The target was a YD repeat-containing protein from Spirosoma.

Target sequence: MNRSLFWLALLIVAAPTCFAQRVIYSSQLISQSYQGPAIKKIRPPGRFSSTLTVKYTDGRKQVVPRDSIWGYEDARGRLYRYYKHEFYRVTAVSDLVRYVVTRSNGRGVVNTRYFSRDFDSALYWGKAKARRDSSQAH

Starting minibinder, 69 residues: SAEEIRRIERAVERLGEAGERGERLPESGGAFFLARLLSRSRIRSRERRERRAQFIANVFPEEVAPFLQ

In silico complex, binder last:
Amino acid sequence: MNRSLFWLALLIVAAPTCFAQRVIYSSQLISQSYQGPAIKKIRPPGRFSSTLTVKYTDGRKQVVPRDSIWGYEDARGRLYRYYKHEFYRVTAVSDLVRYVVTRSNGRGVVNTRYFSRDFDSALYWGKAKARRDSSQAH
Amino acid sequence: SAEEIRRIERAVERLGEAGERGERLPESGGAFFLARLLSRSRIRSRERRERRAQFIANVFPEEVAPFLQ
């Protein structure tokens, strides 16, 4: 066994691909589709931007309408839903989908919880609206 | 059909278990993340559990496919 094969095996082990990031498009929620290519980076839009810029691992860049995406997965395997100009991190999946957003308010960091009935339904602060939506769904 | 939905639920459960054991390096960590959250949840509504599993299968079909039987 020569050193070239050993070195190649080390490169494979040292290059963790489990951190691939992907855009999740709204159309994917409706029907099965193949996942798009892995992305290298997604930048959240500015508050007034109607688009997002996606950079793919092959070097290609794509500008997509913000309304076409549900959200993205990050390099740590976490899911962020895009809703009304912000990314909300999915933190629990039970009878409601729970999200957290972290904001700075000038005095520190505040974590705010949001909920939705389903992955494609509106986000709400608190239980009252989500409970009504749940009752209508059943 | 109910049988197809049960197959999908089982596949998503197995995906979550594989992710917890580190048995597979996913291209998409989100699939394992959601599958693990679903497997640990206490969803009383079978319809909601099925919809959650269906979401995962729709969004991550390549990650779920190896576990479909």

The site centred on nonpolar target residues, including I24, L29, W70, L79, V93 and F119, with acidic E73, D95 and D118 also taking part. The binder met it mainly through its second and third helices and the adjoining loops. All structures and binding effects were computed rather than measured, so they may be mistaken. Each mutant was made from, and compared with, the best design so far, called the reference.

The first mutant combined G30A, S39R and R52A. G30, in helix 2, had a backbone hydrogen bond to target E73, and S39 had no lasting contact. R52, in helix 3, lay against target V93 and F119, paired with D118 and hydrogen-bonded to the backbone of S94, D95 and R117. The mutant was a better predicted binder and became the reference. A30 rested on target E73 and L79 and made a backbone hydrogen bond with G77, so its methyl may have filled a small gap. A52 kept only glancing contacts, and no single edit could be credited.

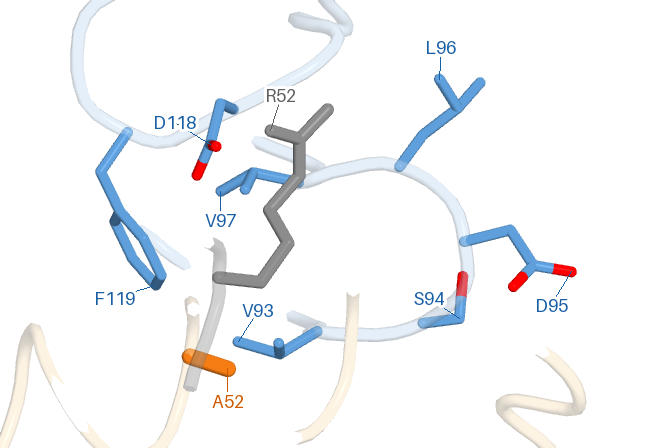
R52A is shown with the old side chain in gray, the new one in orange and target residues, including V93, D118 and F119, in blue. These views use one predicted model apiece and draw its polar contacts as dashes; the description keeps to bonds found in a majority of the models.

L37A and F55K came next. L37, in helix 2, touched target A92, while F55, in helix 3, sat against L29, W70 and F119. The pair was predicted to diminish binding sharply. No reliable pose emerged, plausibly because lysine brought a charge into a nonpolar cluster suited to an aromatic ring.

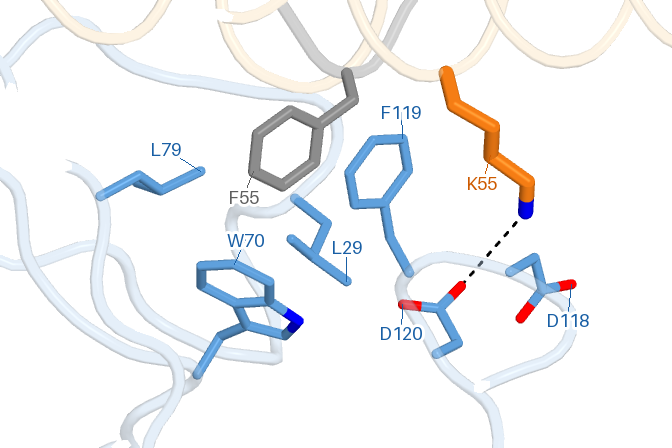
F55K is shown beside target L29, W70 and F119.

S28Y replaced a loop serine that hydrogen-bonded to target E73. By the score, this mutant was far inferior. Y28 only grazed target R22 and E73, and binder A30 lost target L79, although binder F60 and E63 gained contacts with R22. The ring was probably too long to put its hydroxyl where serine's had been.

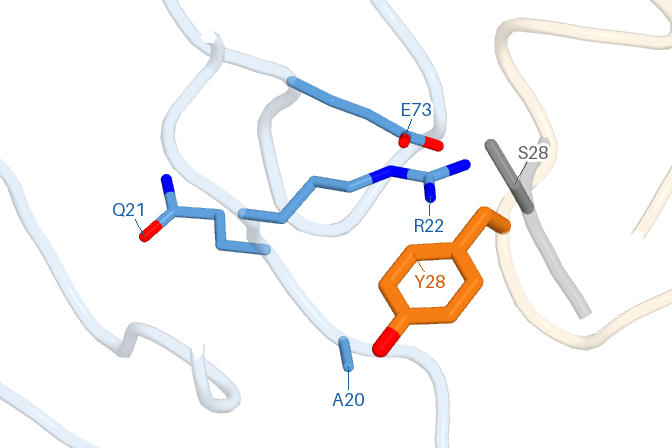
S28Y is shown near target R22 and E73.

S28N, G29D and N58L were tried together. S28 bonded to target E73, G29 brushed F19, E73 and G77, and N58, in helix 3, bonded to the backbone of target L29 and Q32. The result was a much poorer predicted binder, with no dependable placement. Aspartate may have repelled target E73, and a leucine side chain could not replace asparagine's hydrogen bonds.

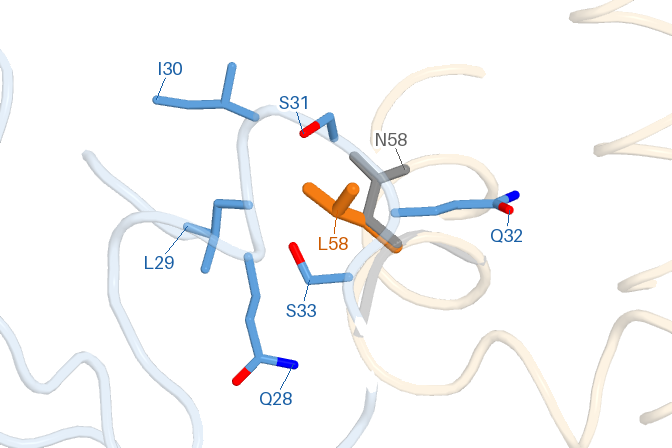
N58L is laid onto the earlier pose near target L29, S31 and Q32.

G16A in helix 1 and F32A in helix 2 changed residues with no regular hold on the target. The mutant was superior by the score, and both edits were kept. Neither alanine made a lasting contact, but the pose shifted: binder L34 reached target F119, and binder L37 and S41 reached V93, while binder I43 and N58 lost some packing. The effect seemed indirect, perhaps through steadier or rearranged helices.

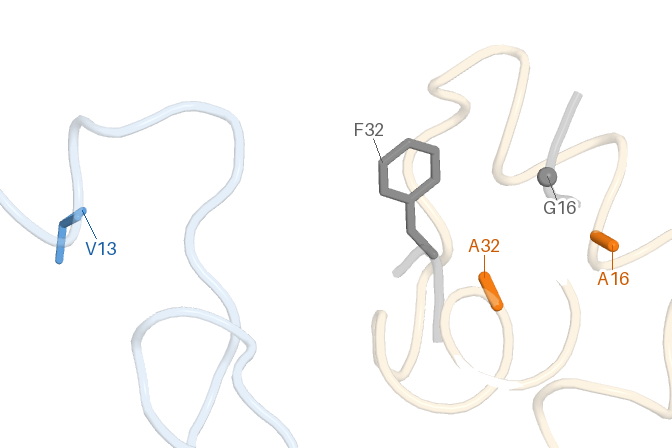
F32A and G16A are shown with target V13.

The next mutant carried L34N and R48D. L34, in helix 2, lay on target L79 and F119. R48, in helix 3, paired with target D118 and bonded to the backbone of D95 and R117. Predicted binding was greatly diminished, and the pose was uncertain. Asparagine likely suited the nonpolar patch poorly, while aspartate would have faced acidic neighbours.

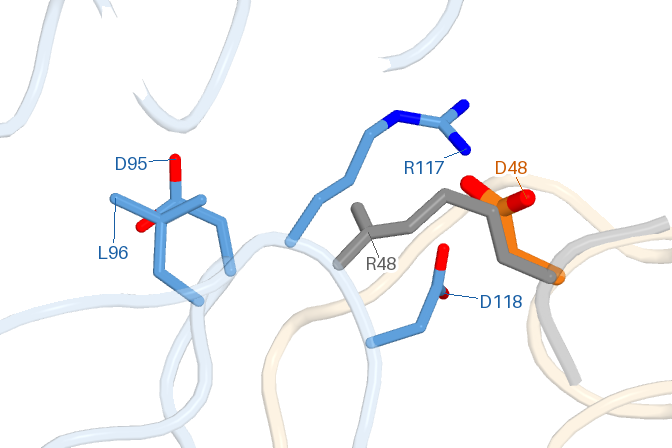
R48D is laid onto the earlier pose beside target D95, R117 and D118.

R42Y was paired with A52S. R42, in the loop after helix 2, touched target S94 and shared a backbone hydrogen bond with it, and A52 touched target F119. This was a poorer predicted binder. Both new residues only skimmed the target, and binder L34 and L37 lost packing on target F119 and V93 respectively, which may explain the decline.

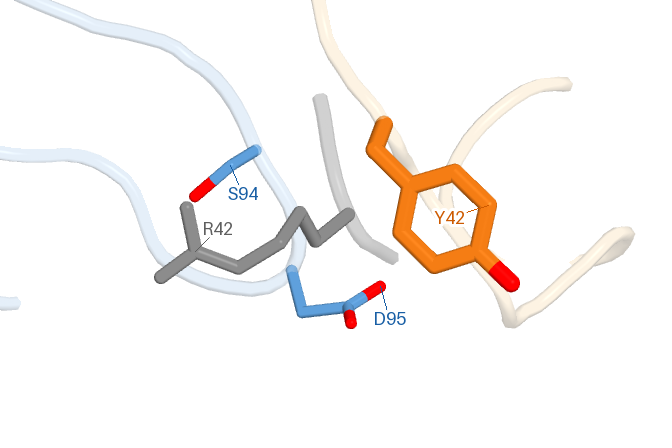
R42Y is shown with target S94 and D95.

R42Q and E63L altered the same neighbour of target S94 and a helix 4 glutamate that formed a salt bridge with target R22. The mutant proved far inferior by the score. Neither new residue held a contact, and binder L34 again left target F119. Binder E62 took over the bridge to R22, apparently without making up for the losses.

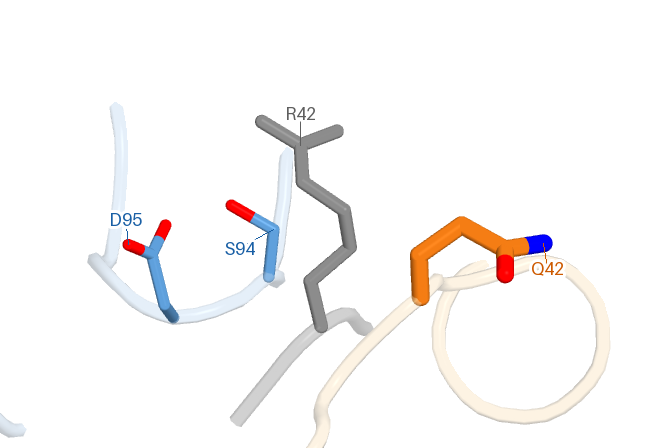
R42Q is shown with target S94 and D95.

I43T and I56Y changed a loop residue resting on target V93 and D95 and a helix 3 residue just reaching F119. They were predicted to diminish binding greatly. In a shifted pose, T43 hardly met target D95, Y56 had no stable partner, and binder L34 lost both target L79 and F119. Loss of that nonpolar packing was a likely cause.

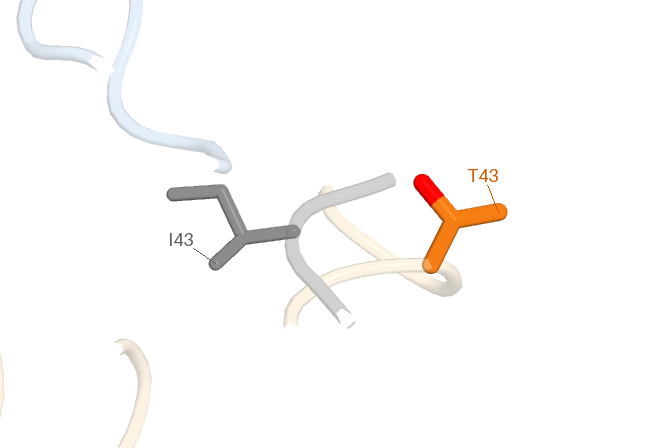
I43T is shown with the old binder laid onto the new pose and no target residue close enough to draw.

A30R and R42T replaced the alanine against target E73 and the arginine against S94. A far poorer predicted binder resulted, and it could not be placed with confidence. Although arginine could in principle pair with E73, the space there probably allowed only a small side chain.

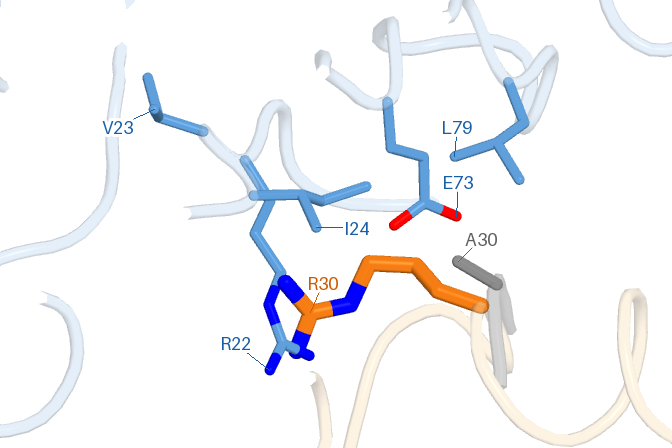
A30R is laid onto the earlier pose near target I24, E73 and L79.

R24V, R42S and I43S all fell in loops. R24 had no persistent partner, R42 met target S94, and I43 met V93 and D95. The mutant was inferior by the score. S43 hydrogen-bonded to target D95, but V24 and S42 held no contact, binder S28 lost target E73, and binder L34 lost F119. The new bond seemed not to offset these losses.

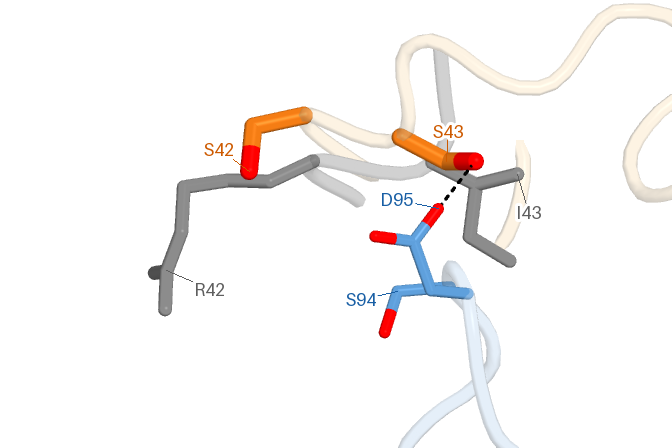
I43S and R42S are shown by target S94 and D95, with the old binder laid onto the new pose.

Another mutant joined R24N, S41Y and F60V. Of these loop residues, R24 lacked a steady contact, S41 touched target V93, and F60 lay on R22 and I24. The edits were predicted to diminish binding substantially. The binder adopted a different pose, with Y41 spread over target L79 and V90 through V93, while N24 and V60 were unengaged. The bulky tyrosine may have displaced the binder just as the F60 anchor was removed.

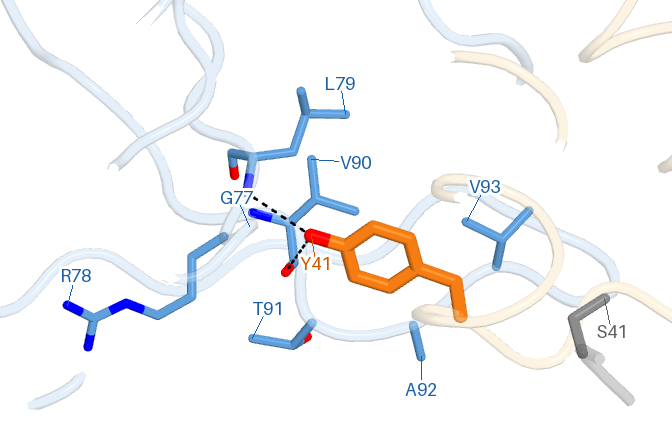
S41Y is shown by target L79, V90 and V93, with the old binder laid onto the new pose.

L34R and R48K changed the leucine on target L79 and F119 and the arginine engaging D95, R117 and D118. By the score, the mutant was much inferior. The pose moved, R34 paired with target E73, K48 kept only D95, and binder S28 lost its bond to E73. A salt bridge appeared to be a weak substitute for the leucine's packing.

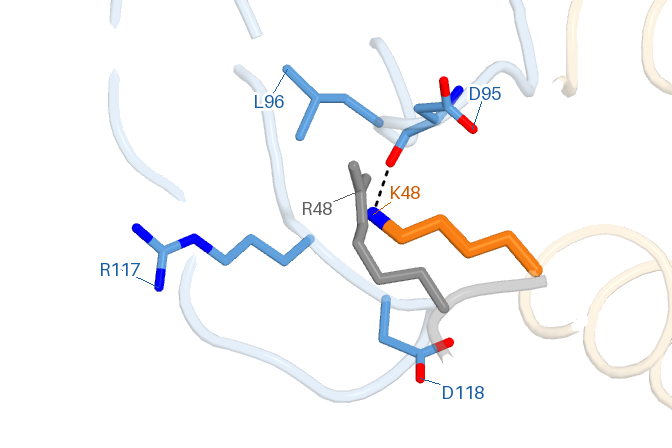
R48K is shown beside target D95, R117 and D118.

R51K, P61H and E63Q followed. R51, in helix 3, formed salt bridges with target D118 and D120. In helix 4, P61 had no lasting contact and E63 paired with target R22. This was a much poorer predicted binder, without a trustworthy pose. Lysine preserved the charge, so the helix 4 edits may have mattered more.

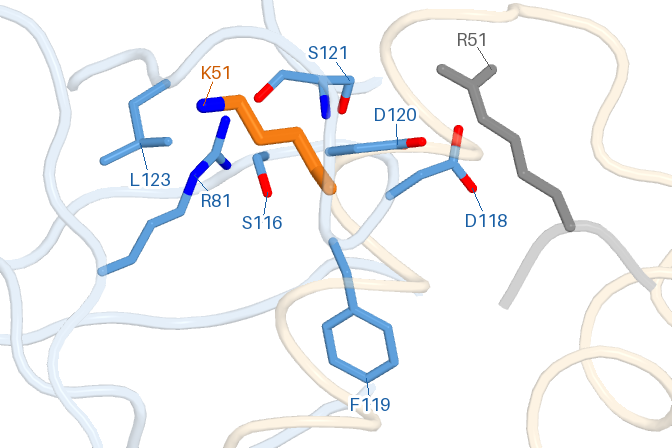
R51K is laid onto the earlier pose near target D118 and D120.

E27K and F60G changed loop residues near target R22, which E27 grazed and F60 covered along with I24. Predicted binding diminished steeply, and no convincing pose was found. Glycine removed the ring's packing surface, and lysine may have repelled R22.

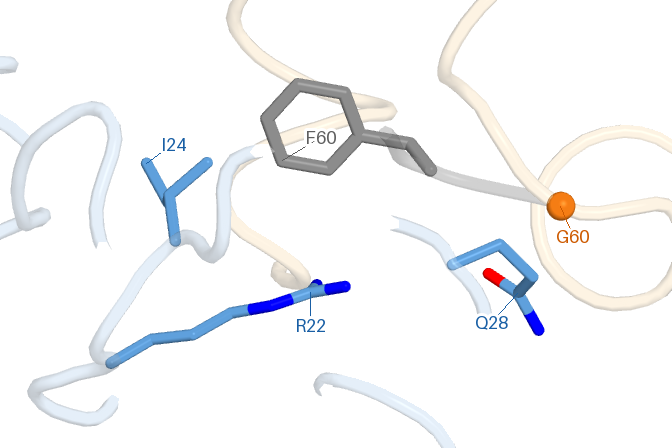
F60G is laid onto the earlier pose near target R22 and I24.

R24Q and A30D altered the unengaged loop arginine and the alanine against target E73. The mutant was far inferior by the score, and its placement was unresolved. Aspartate probably brought both crowding and like charge to E73.

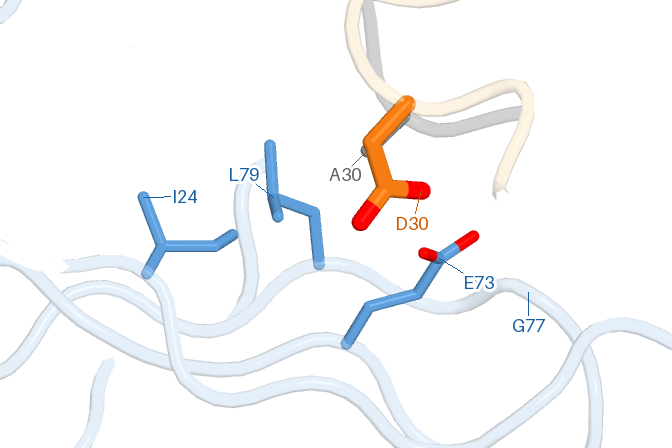
A30D is laid onto the earlier pose near target E73, G77 and L79.

L37Q alone replaced the leucine lying on target A92 and V93. It was predicted to boost binding and entered the reference. Q37 retained both contacts and added a hydrogen bond to the V93 backbone. Binder F33 gained target V90, and binder S41 and I43 replaced R42 against target S94. Glutamine likely suited this strand because it could both pack and satisfy an exposed backbone group.

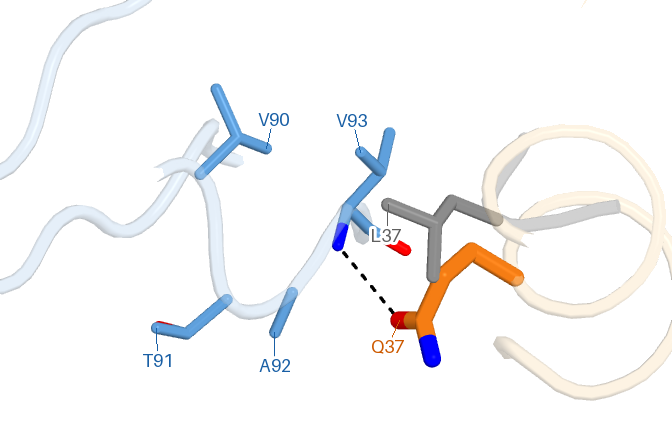
L37Q is shown beside target A92 and V93.

F33Y and R51S changed a helix 2 ring on target V90 and T91 and the arginine paired with D118. The mutant was a far poorer predicted binder. Y33 bonded to the target T91 backbone and S51 to D118, but binder Q37 lost its bond to V93 and its packing on A92, and binder L34 lost F119. Accommodating the tyrosine hydroxyl may have pushed helix 2 out of position.

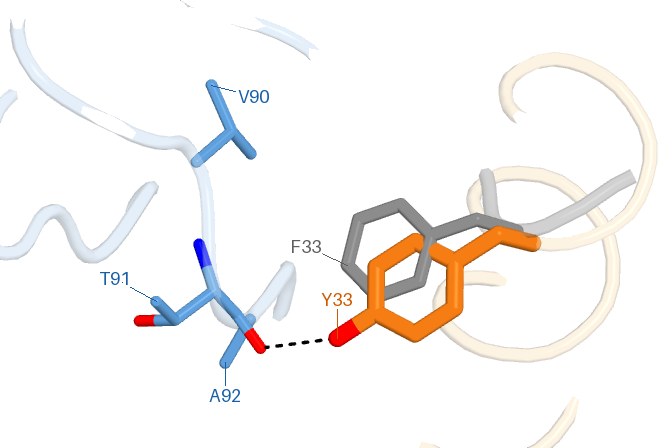
F33Y is shown with target V90, T91 and A92.

R51A by itself removed the side chain bridging to target D118. Predicted binding was about unchanged, and the reference stood. A51 made no lasting contact, while binder R48 gained a bond to the target R117 backbone. The bridge thus seemed dispensable, pointing to F33Y as the likelier problem in the preceding mutant.

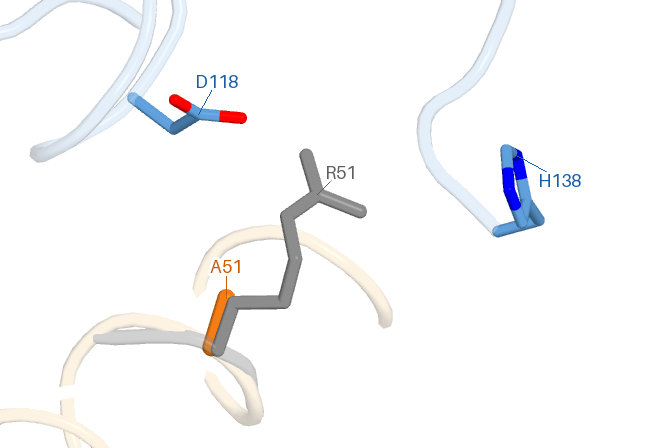
R51A is shown with target D118 and H138.

The best design carried G16A, G30A, F32A, L37Q, S39R and R52A. It was a far better predicted binder than the start, with a confidently modelled interface.

Final sequence: SAEEIRRIERAVERLAEAGERGERLPESGAAAFLARQLRRSRIRSRERRERAAQFIANVFPEEVAPFLQ

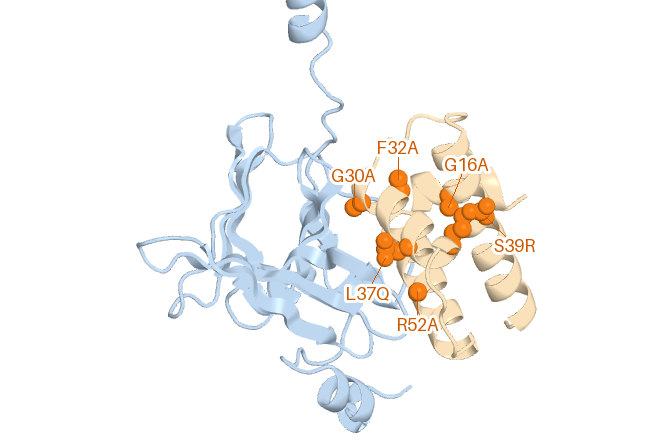
The final complex is shown with the target in pale blue, the binder in pale orange and side chains that differ from the start as orange spheres.

Overall, the predictions favored a nonpolar centre, with binder F33 on target V90 and T91, L34 on L79 and F119, and F55 on L29, W70 and F119. Beside target E73 they favored small binder residues, serine at 28 and alanine at 30. At binder position 37 they preferred glutamine, able to pack and to bond to the target V93 backbone, the only gain traced to a single edit. Around the centre, the favored binder kept I43 against target S94 and D95, with R48 and N58 bonding to target backbone, whereas arginines at 51 and 52 were not required.

The predictions disfavored tyrosine at binder position 28. On the weaker evidence of combined edits, they also disfavored charge at 30, polar or charged residues at 34 and 55, tyrosine at 33 or 41, smaller residues at 43 or 60, and replacement of R42, R48 or E63. New polar contacts generally did not pay when they cost the binder its packing on target L79 and F119.